# Editing a minibinder against a methyltransferase family protein

The starting design is a minibinder of 69 residues, folded into three helices and set against a methyltransferase family protein.

Target sequence: MERVLDACCGSRMFWFDKQHEDAIYMDKRELSDTLCDGRTLEVKPDIIADFRNMPFEDDSFYMVVFDPPYLLKAGDESWLAKKYGKLDQDNWQDDISKGFNECMRVLKTNGTLIFKWNEEQIKLGQVLKAIDAKPLIGNKRSKTHWLVFMK

Starting binder: GEETEEEKKKKREEAKRLFKLLAKLYKNDPEMKESVIRLMARILADIFDPDPLEGQVEKRMKELIEENR

This is the structural model for those sequences.
């Protein structure tokens, strides 16, 4: 049974094994495109769903990976927007908060949430204020934060 | 910027404590599968191990699982 969720899987760049048998890959997008450098971008989730209303029962997963869009400013047809998606300028705080709450809902008790955030455009402090939660531990590499929360 | 050796050591120690906690929590869970434990350990190791190419994820996770069986 799949007991790990990737809630915004994108092209699954996070994964060393992009088709791991214990993982379910979710994204609201499904697309196939050729980038300007000739490479193929594919977003082909196992389940197409919005992270703000996930089609899973409470307490389903041992681990959830949550790597939501982090860009406000990018052209809609730009390589970055296609690859990573974009946030809604007017609603991103609420969108991220709802996504975080859905991740916590679908986690089992003592389950682990891995939250990835790149602070190039939106500082981590703003995100933590929006979700109103404190991570257990974290790591930062350049502008990318990896935060761990537990249910 | 480049991390100091002390900062790297601290992160490795924090990751070890987290691995131990997870192993303890799942030790007696009849629904937990070894493949799921290994997947979770690999994900955490990739995040917190400053040298993932030289990392020994399976070795480190096996040690934590054996300590908590």
């Amino acid at each position: 049974m799949e007991r790990v969720l990737d809630a915004c899987c994108g092209s699954r760049m996070f994964w060393f094994d992009k088709q791991h048998e214990d993982a379910i890959y979710m994204d609201k997008r499904e697309l196939s495109d050729t980038l300007c450098d000739g490479r193929t971008l594919e977003v082909k989730p196992d389940i197409i769903a919005d992270f703000r209303n996930m089609p899973f029962e409470d307490d389903s997963f041992y681990m959830v990976v949550f790597d939501p869009p982090y860009l406000l400013k990018a052209g809609d047809e730009s390589w970055l927007a296609k690859k990573y998606g974009k946030l809604d300028q007017d609603n991103w705080q609420d969108d991220i908060s709802k996504g975080f709450n859905e991740c916590m809902r679908v986690l089992k008790t003592n389950g682990t949430l891995i939250f990835k955030w790149n602070e190039e455009q939106i500082k981590l402090g703003q995100v933590l204020k929006a979700i109103d939660a404190k991570p257990l531990i974290g790591n930062k590499r350049s502008k990318t934060h990896w935060l761990v929360f537990m249910k | 910027g480049e991390e100091t050796e002390e900062e790297k050591k601290k992160k490795r120690e924090e990751a070890k404590r987290l691995f131990k906690l997870l192993a303890k929590l799942y030790k007696n869970d009849p629904e937990m599968k070894e493949s799921v434990i290994r997947l979770m350990a690999r994900i955490l190791a990739d995040i917190f191990d400053p040298d993932p190419l030289e990392g020994q994820v399976e070795k480190r996770m096996k040690e934590l699982i054996e300590e908590n069986r």

Helix 2 makes most of the contacts. Binder L39, M40, I43, L44 and I47, with F48 just beyond, cover a largely hydrophobic surface that includes target W15, M63, I114, W146 and V148. Helix 1 lies alongside, and the loop between the two forms salt bridges with target D22 and K108.

All structures and binding effects here are model predictions, not experimental findings. Each trial edits the incumbent, the best design so far, and is compared with it.

## Trial 1: L39N

Binder L39, in helix 2, packs against target V4, W15, H20 and D22. The change to asparagine sharply lowers predicted affinity, and no reliable pose emerges. Asparagine is close to leucine in size, so the likely cost is putting a polar amide where hydrocarbon suits the valine and the rings.

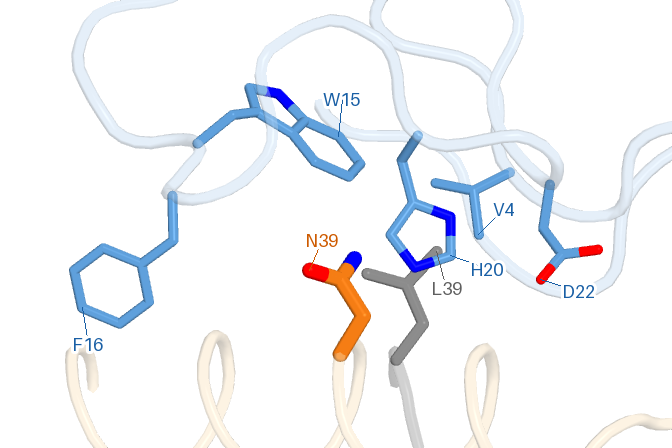
L39N near target V4, W15, H20 and D22, with the old side chain gray, the new one orange and target residues blue. Dashes in these pictures mark polar contacts in a single prediction; the text follows the consensus of the predictions, so the two can differ.

## Trial 2: M32V + L44Y + Q56A

Binder M32, in the loop, rests on target Y62; L44, in helix 2, touches target M63; and Q56, in helix 3, has no lasting contact. The variant is a stronger predicted binder and becomes the incumbent.

V32 keeps the same partner and A56 stays clear. Y44 retains target M63, reaches I114 and hydrogen-bonds to T112. A ring tipped with a hydroxyl seems suited to this mixed surface, though the trial cannot divide the credit.

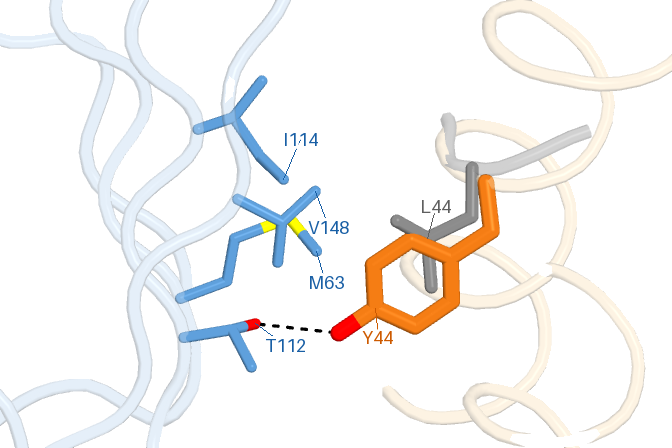
L44Y beside target M63, T112, I114 and V148.

## Trial 3: Y26F

Binder Y26, in helix 1, touches target Y62 and the N110 backbone in the starting design but has no steady contact in this incumbent. Computationally, the phenylalanine variant binds far less favorably and cannot be placed with confidence. The incumbent's contacts do not explain why removing one hydroxyl costs so much.

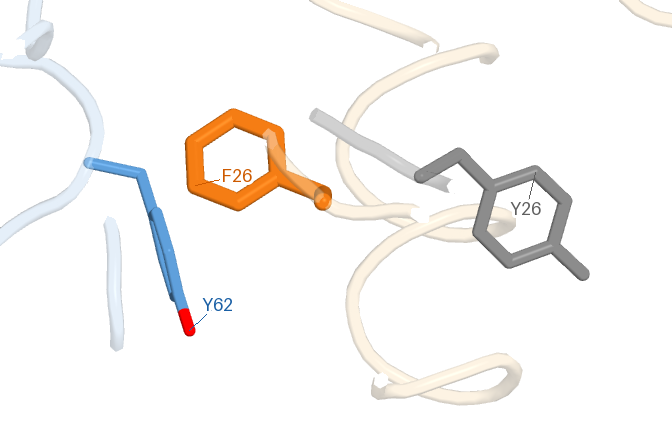
Y26F near target Y62, with the variant laid onto the earlier pose.

## Trial 4: F19K

Binder F19, also in helix 1, makes no consistent target contact. With lysine here the modelled interface is plausibly more stable, and the edit is carried forward.

K19 stays off the target too, but the pose shifts. The binder's V32 backbone now hydrogen-bonds to target Y62, binder F48 reaches target W146, and binder Y44 trades packing on target I114 for T112. The benefit appears indirect, perhaps through how the helices settle.

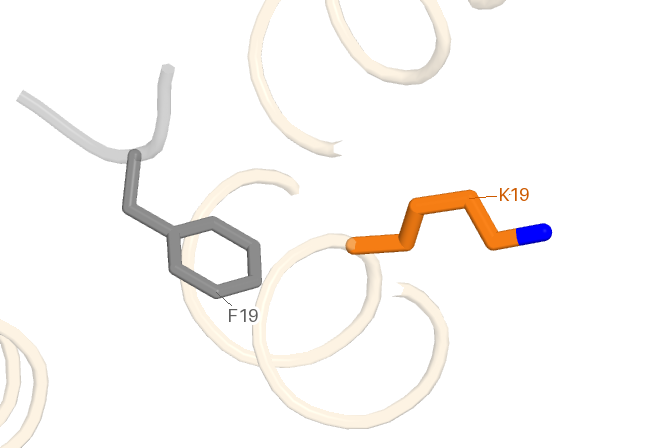
F19K with the old binder laid onto the new pose and no target residue close enough to draw.

## Trial 5: Y44L

Binder Y44 now packs on target M63, T112 and V148 and hydrogen-bonds to T112. The model suggests that restoring leucine leaves affinity much lower.

L44 only grazes target I114. The binder also loses its V32 backbone bond, its F48 contact with target W146 and a salt bridge from its D49 to target R141. This edit isolates the value of tyrosine, probably its reach and hydroxyl, in this background.

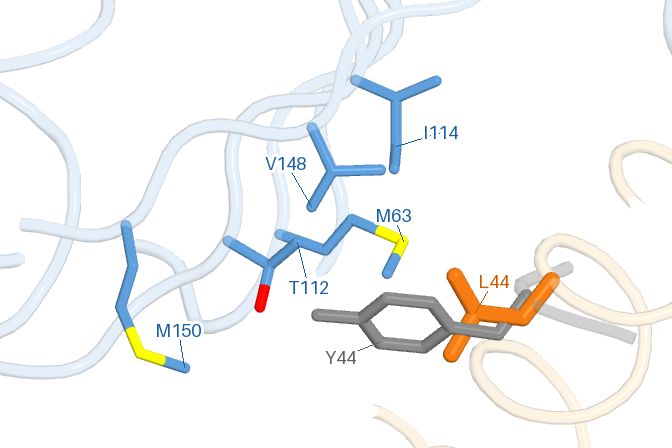
Y44L among target M63, T112, I114, V148 and M150.

## Trial 6: K33R

Binder K33, in the loop, forms a salt bridge with target D22. With arginine, the prediction is much worse binding.

R33 keeps the bridge, but binder Y26 loses a hydrogen bond to the target N110 backbone, which this incumbent makes, and the V32 backbone bond and F48 contact with target W146 go too. Arginine may alter how the loop sits, although the local contacts give no clear cause.

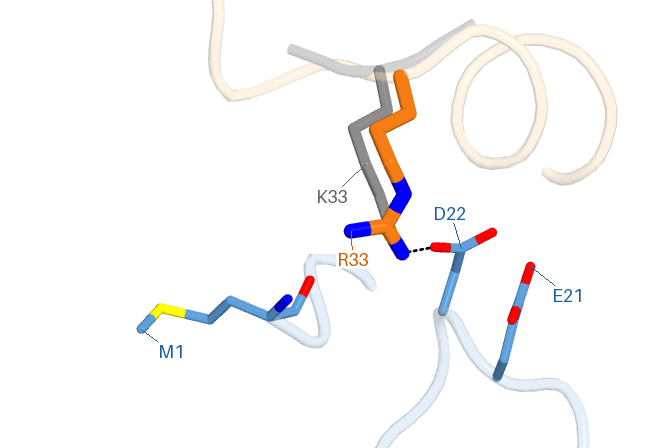
K33R near target M1, E21 and D22.

## Trial 7: R42P + F48Y + R60E

Binder R42 touches target F16, binder F48 nestles among target I114, I137, N139, W146 and V148, and binder R60 lies on target L136 and M150. Together the edits greatly reduce predicted affinity, leaving no dependable pose. Proline could break helix 2, tyrosine adds a hydroxyl to a mostly nonpolar site, and glutamate reverses a charge; any might be responsible.

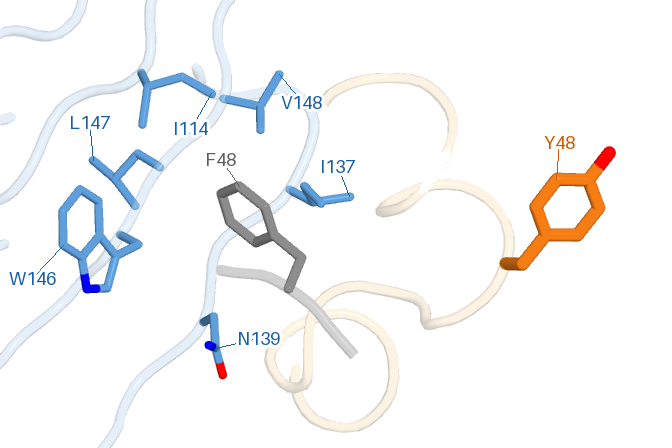
F48Y near target I114, I137, W146 and V148, overlaid on the earlier pose.

## Trial 8: Y26F + E31N + K33R

Binder Y26 packs on target Y62 and bonds to the N110 backbone. In the binder's loop, E31 pairs with target R3 and K108, and K33 with target D22. This combination is a stronger predicted binder and takes over as incumbent.

F26 packs on target Y62 and N110, N31 touches target E2, and R33 holds target D22 despite the like charge of R3 nearby. Binder D29 now pairs with target K108, and binder P52 meets target I137.

Y26F and K33R each fared badly alone, the former before F19K was present, so context evidently matters. Removing the glutamate may let the loop rearrange, but E31N is not tested by itself.

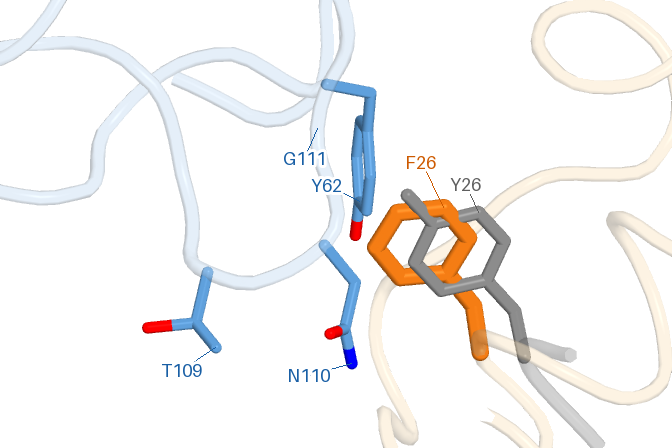
Y26F beside target Y62, T109, N110 and G111.

## Trial 9: L25R + R33M + F48W

Binder L25 rests on target N110, binder R33 pairs with target D22, and F48 fills its hydrophobic site. Computed binding is far less favorable, and the placement is uncertain. Methionine cannot keep the salt bridge, tryptophan may be too bulky, and arginine adds charge to a packing contact; their effects cannot be separated.

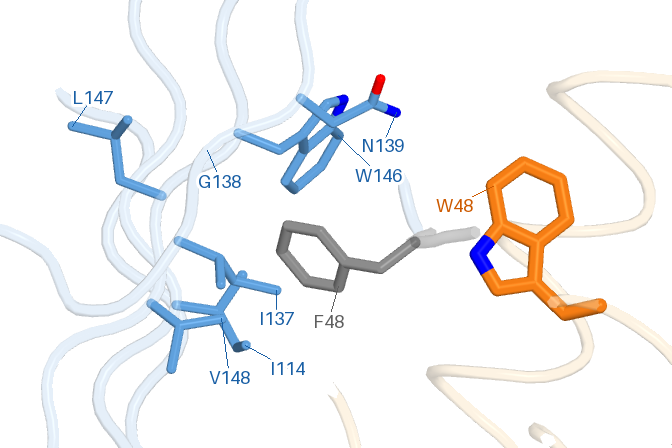
F48W near target I114, I137, W146 and V148, overlaid on the earlier pose.

## Trial 10: F48I + A56K + L64W

Alongside F48, this trial changes binder A56 and L64 in helix 3, which now touch target L136 and N110 respectively. The predicted interface is much less stable, with no convincing pose. Isoleucine may underfill the space the phenyl ring occupies, or the larger residues on helix 3 may crowd the target.

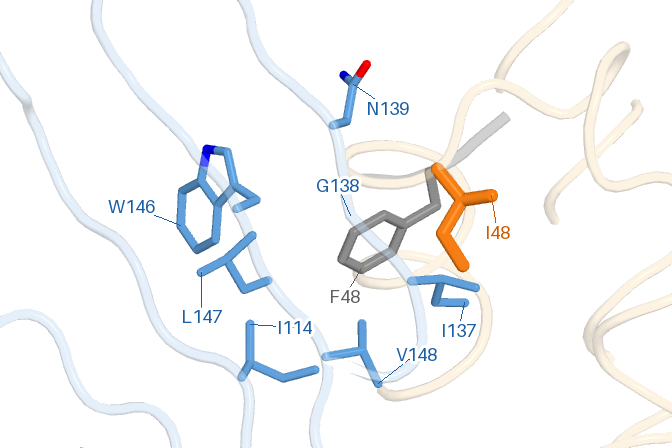
F48I among target I114, I137, N139, W146 and V148.

## Trial 11: G1S + M40Q + I47Q

Binder G1 has no steady contact, while M40 packs on target Y62 and M63. Binder I47 packs on target F14 and W146 and makes a backbone hydrogen bond to N139. The model puts affinity far lower and finds no reliable pose. Two polar amides on the hydrophobic face of helix 2 are the likeliest cause.

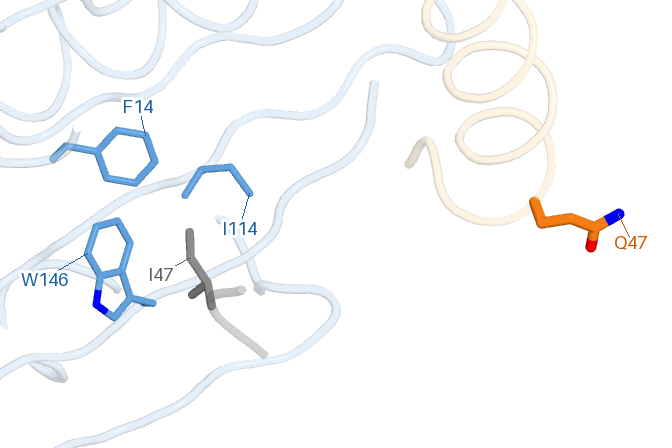
I47Q near target F14, I114 and W146, overlaid on the earlier pose.

## Trial 12: V36A + V57L + L64G

Binder V36 touches target D22 and Y62, binder V57 lies on target L136 and I137, and binder L64 meets target N110. Much worse binding is expected, and the model cannot settle on a pose. Alanine and glycine remove packing surface, glycine may loosen helix 3, and leucine may fit poorly in valine's place.

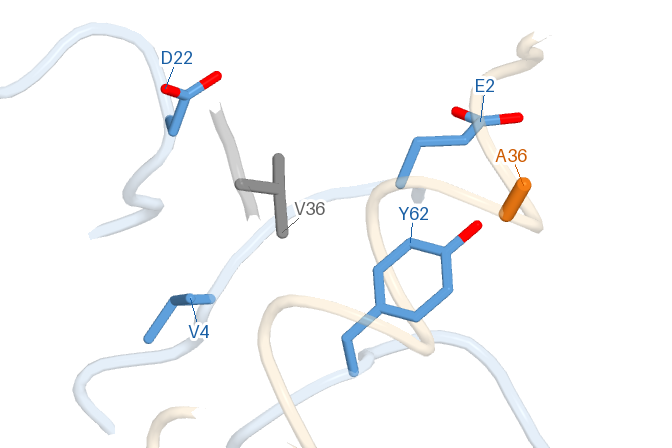
V36A near target E2, V4, D22 and Y62, overlaid on the earlier pose.

## Trial 13: V57I

Here binder V57, against target L136 and I137, gains a single methylene group. Predicted affinity decreases.

I57 only brushes target L136 and M150. Binder Y44 exchanges target V148 for I114 and binder I47 gains a backbone bond to target R141, but binder F48 loses target I137 and the D29 salt bridge breaks. The extra bulk seems to nudge the binder out of its seat.

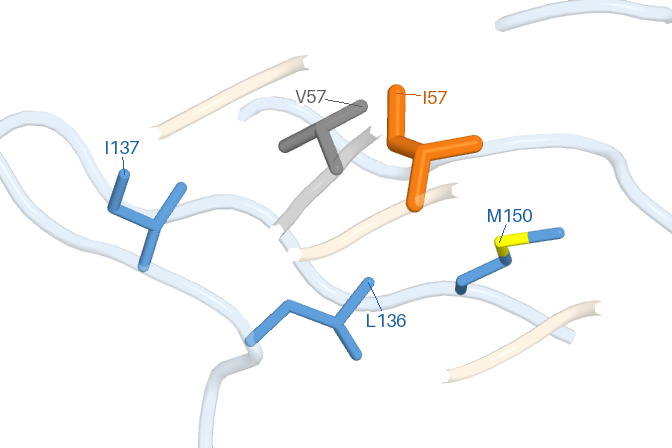
V57I beside target L136, I137 and M150.

## Trial 14: L39F + M40W + N68T

Binder L39 still sits among target V4, W15, H20 and D22, binder M40 covers target Y62 and M63, and binder N68 skims target N110. The variant is a far weaker predicted binder, without a trustworthy pose. Adjacent aromatic rings may overfill this part of the interface, though neither edit is isolated.

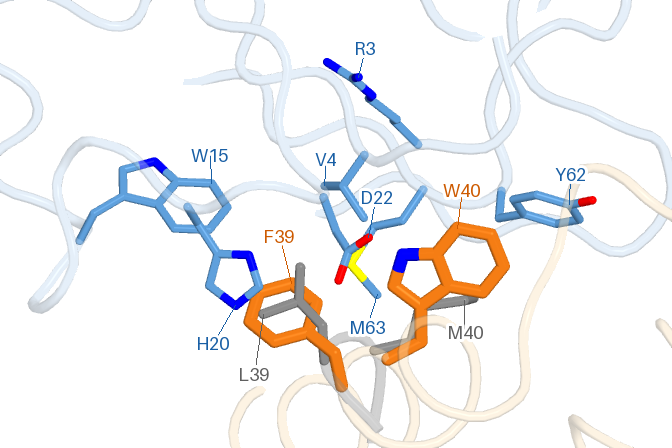
L39F and M40W near target V4, W15, Y62 and M63, overlaid on the earlier pose.

## Trial 15: L39Y

Tyrosine alone now replaces binder L39 against target V4, W15, H20 and D22. In the model it binds far less favorably and has no well-defined placement. Taken with asparagine, this suggests a site that needs both leucine's modest size and its nonpolar character.

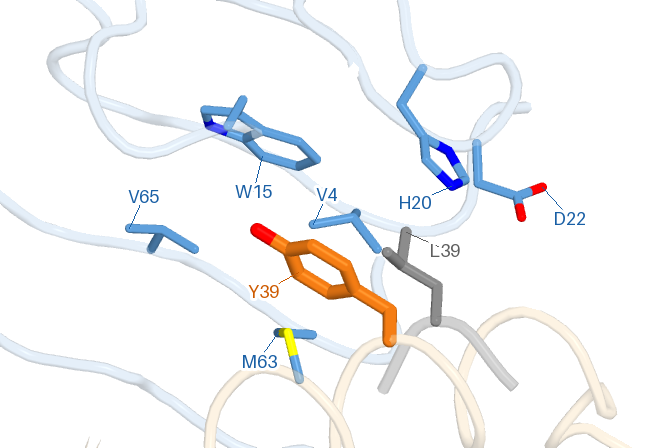
L39Y among target V4, W15, H20, D22, M63 and V65.

## Trial 16: L64K

Binder L64, late in helix 3, packs on target N110. With lysine, the modelled interface is about as stable as before, and the incumbent stays.

K64 retains target N110, adds M150 and hydrogen-bonds to the K151 backbone. Its aliphatic stem probably stands in for leucine, and the added contacts bring no evident gain.

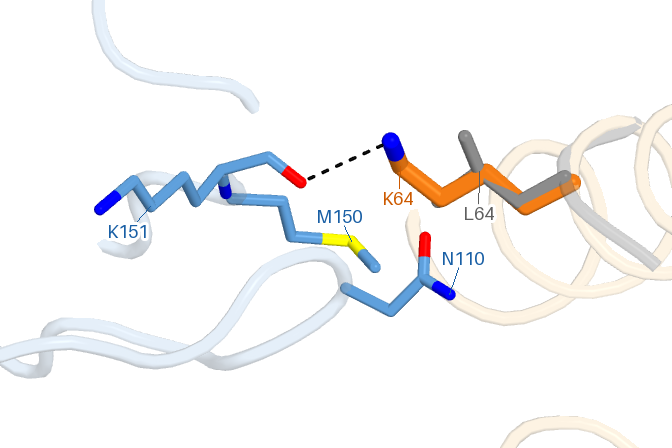
L64K beside target N110, M150 and K151.

## Trial 17: D29E + R33P + L64I

Binder D29 packs on and hydrogen-bonds to target Y62 while pairing with K108. Binder R33 pairs with target D22, and binder L64 touches target N110. The model suggests these edits leave affinity much lower.

E29 keeps its packing and salt bridge but loses the hydrogen bond, P33 has no steady contact, and I64 only grazes target N110 and M150. The binder's V32 backbone bond also goes, as do its contacts from Y44 to target V148 and from V57 to target I137. A distorted loop could account for much of this.

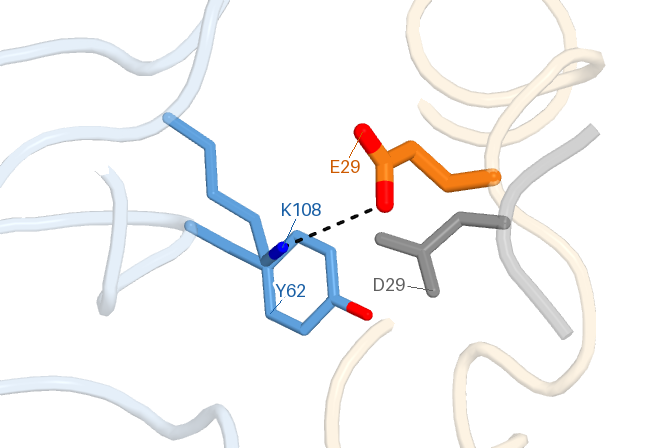
D29E beside target Y62 and K108.

## Trial 18: I47L + A56N + N68E

Binder I47 packs on target F14 and W146, binder A56 touches target L136, and binder N68 lightly meets target N110. The forecast is much worse binding, with no credible pose. Leucine's different branching may fit the aromatic pair poorly, but asparagine against a nonpolar residue, or the added charge, could also matter.

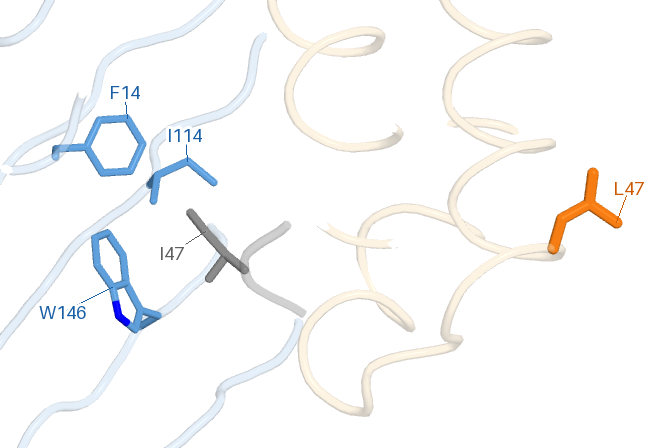
I47L near target F14, I114 and W146, overlaid on the earlier pose.

## Trial 19: D29E + N31I + L39Q

Binder D29 engages target Y62 and K108, binder N31 touches target E2, and binder L39 occupies its site by target V4 and W15. These changes sharply decrease predicted affinity and leave the pose unresolved. Glutamine fits the pattern of polar residues faring poorly at position 39, though the loop edits may contribute.

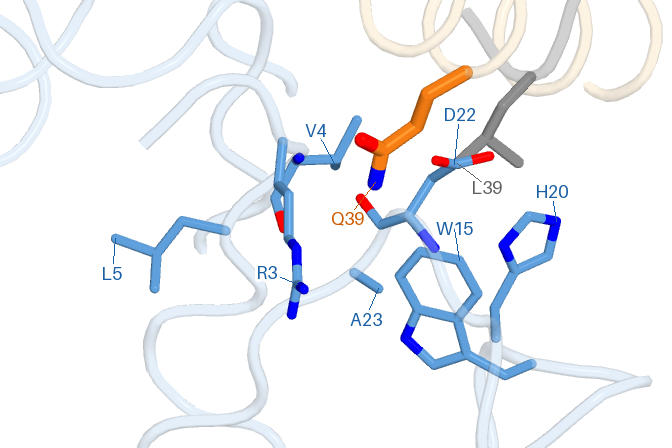
L39Q near target V4, W15, H20 and D22, overlaid on the earlier pose.

## The resulting design

The best design overall comes from trial 8 and carries F19K + Y26F + E31N + M32V + K33R + L44Y + Q56A. Its predicted binding is far better than the start's, and its interface is modelled with confidence.

Final binder: GEETEEEKKKKREEAKRLKKLLAKLFKNDPNVRESVIRLMARIYADIFDPDPLEGAVEKRMKELIEENR

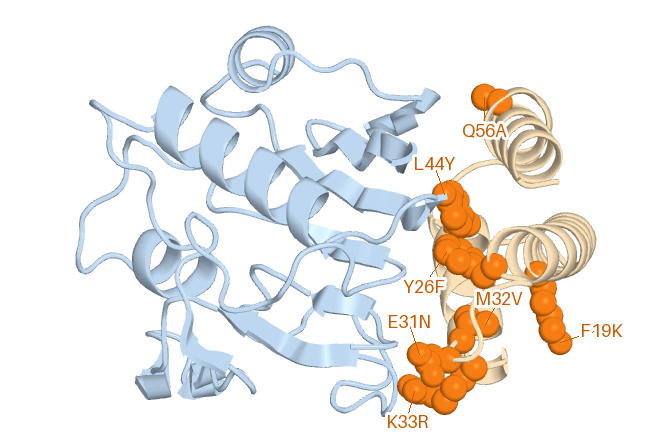
The final complex, with the target pale blue, the binder pale orange and side chains that differ from the start as orange spheres.

## What this target wants

The predictions favor a closely fitted hydrophobic face along helix 2. The firmest evidence is for leucine at binder position 39, against target V4 and W15, and tyrosine at 44, packing on target M63 and V148 and bonding to T112. Binder M40, I47 and F48 also look worth keeping, although they are only changed in combinations.

In the binder's loop, the favored arrangement has D29 engaging target Y62 and K108, the V32 backbone bonding to target Y62, and a positive residue at 33 facing target D22. F26, N31 and R33 are supported only as a set. On helix 3, the model prefers a compact valine at 57 against target L136 and I137, while 64 accepts leucine or lysine. Away from the interface, lysine is favored over phenylalanine at 19.

The predictions argue against polar amides or extra bulk in the central hydrophobic contacts and, less directly, against proline in helix 2 or at position 33.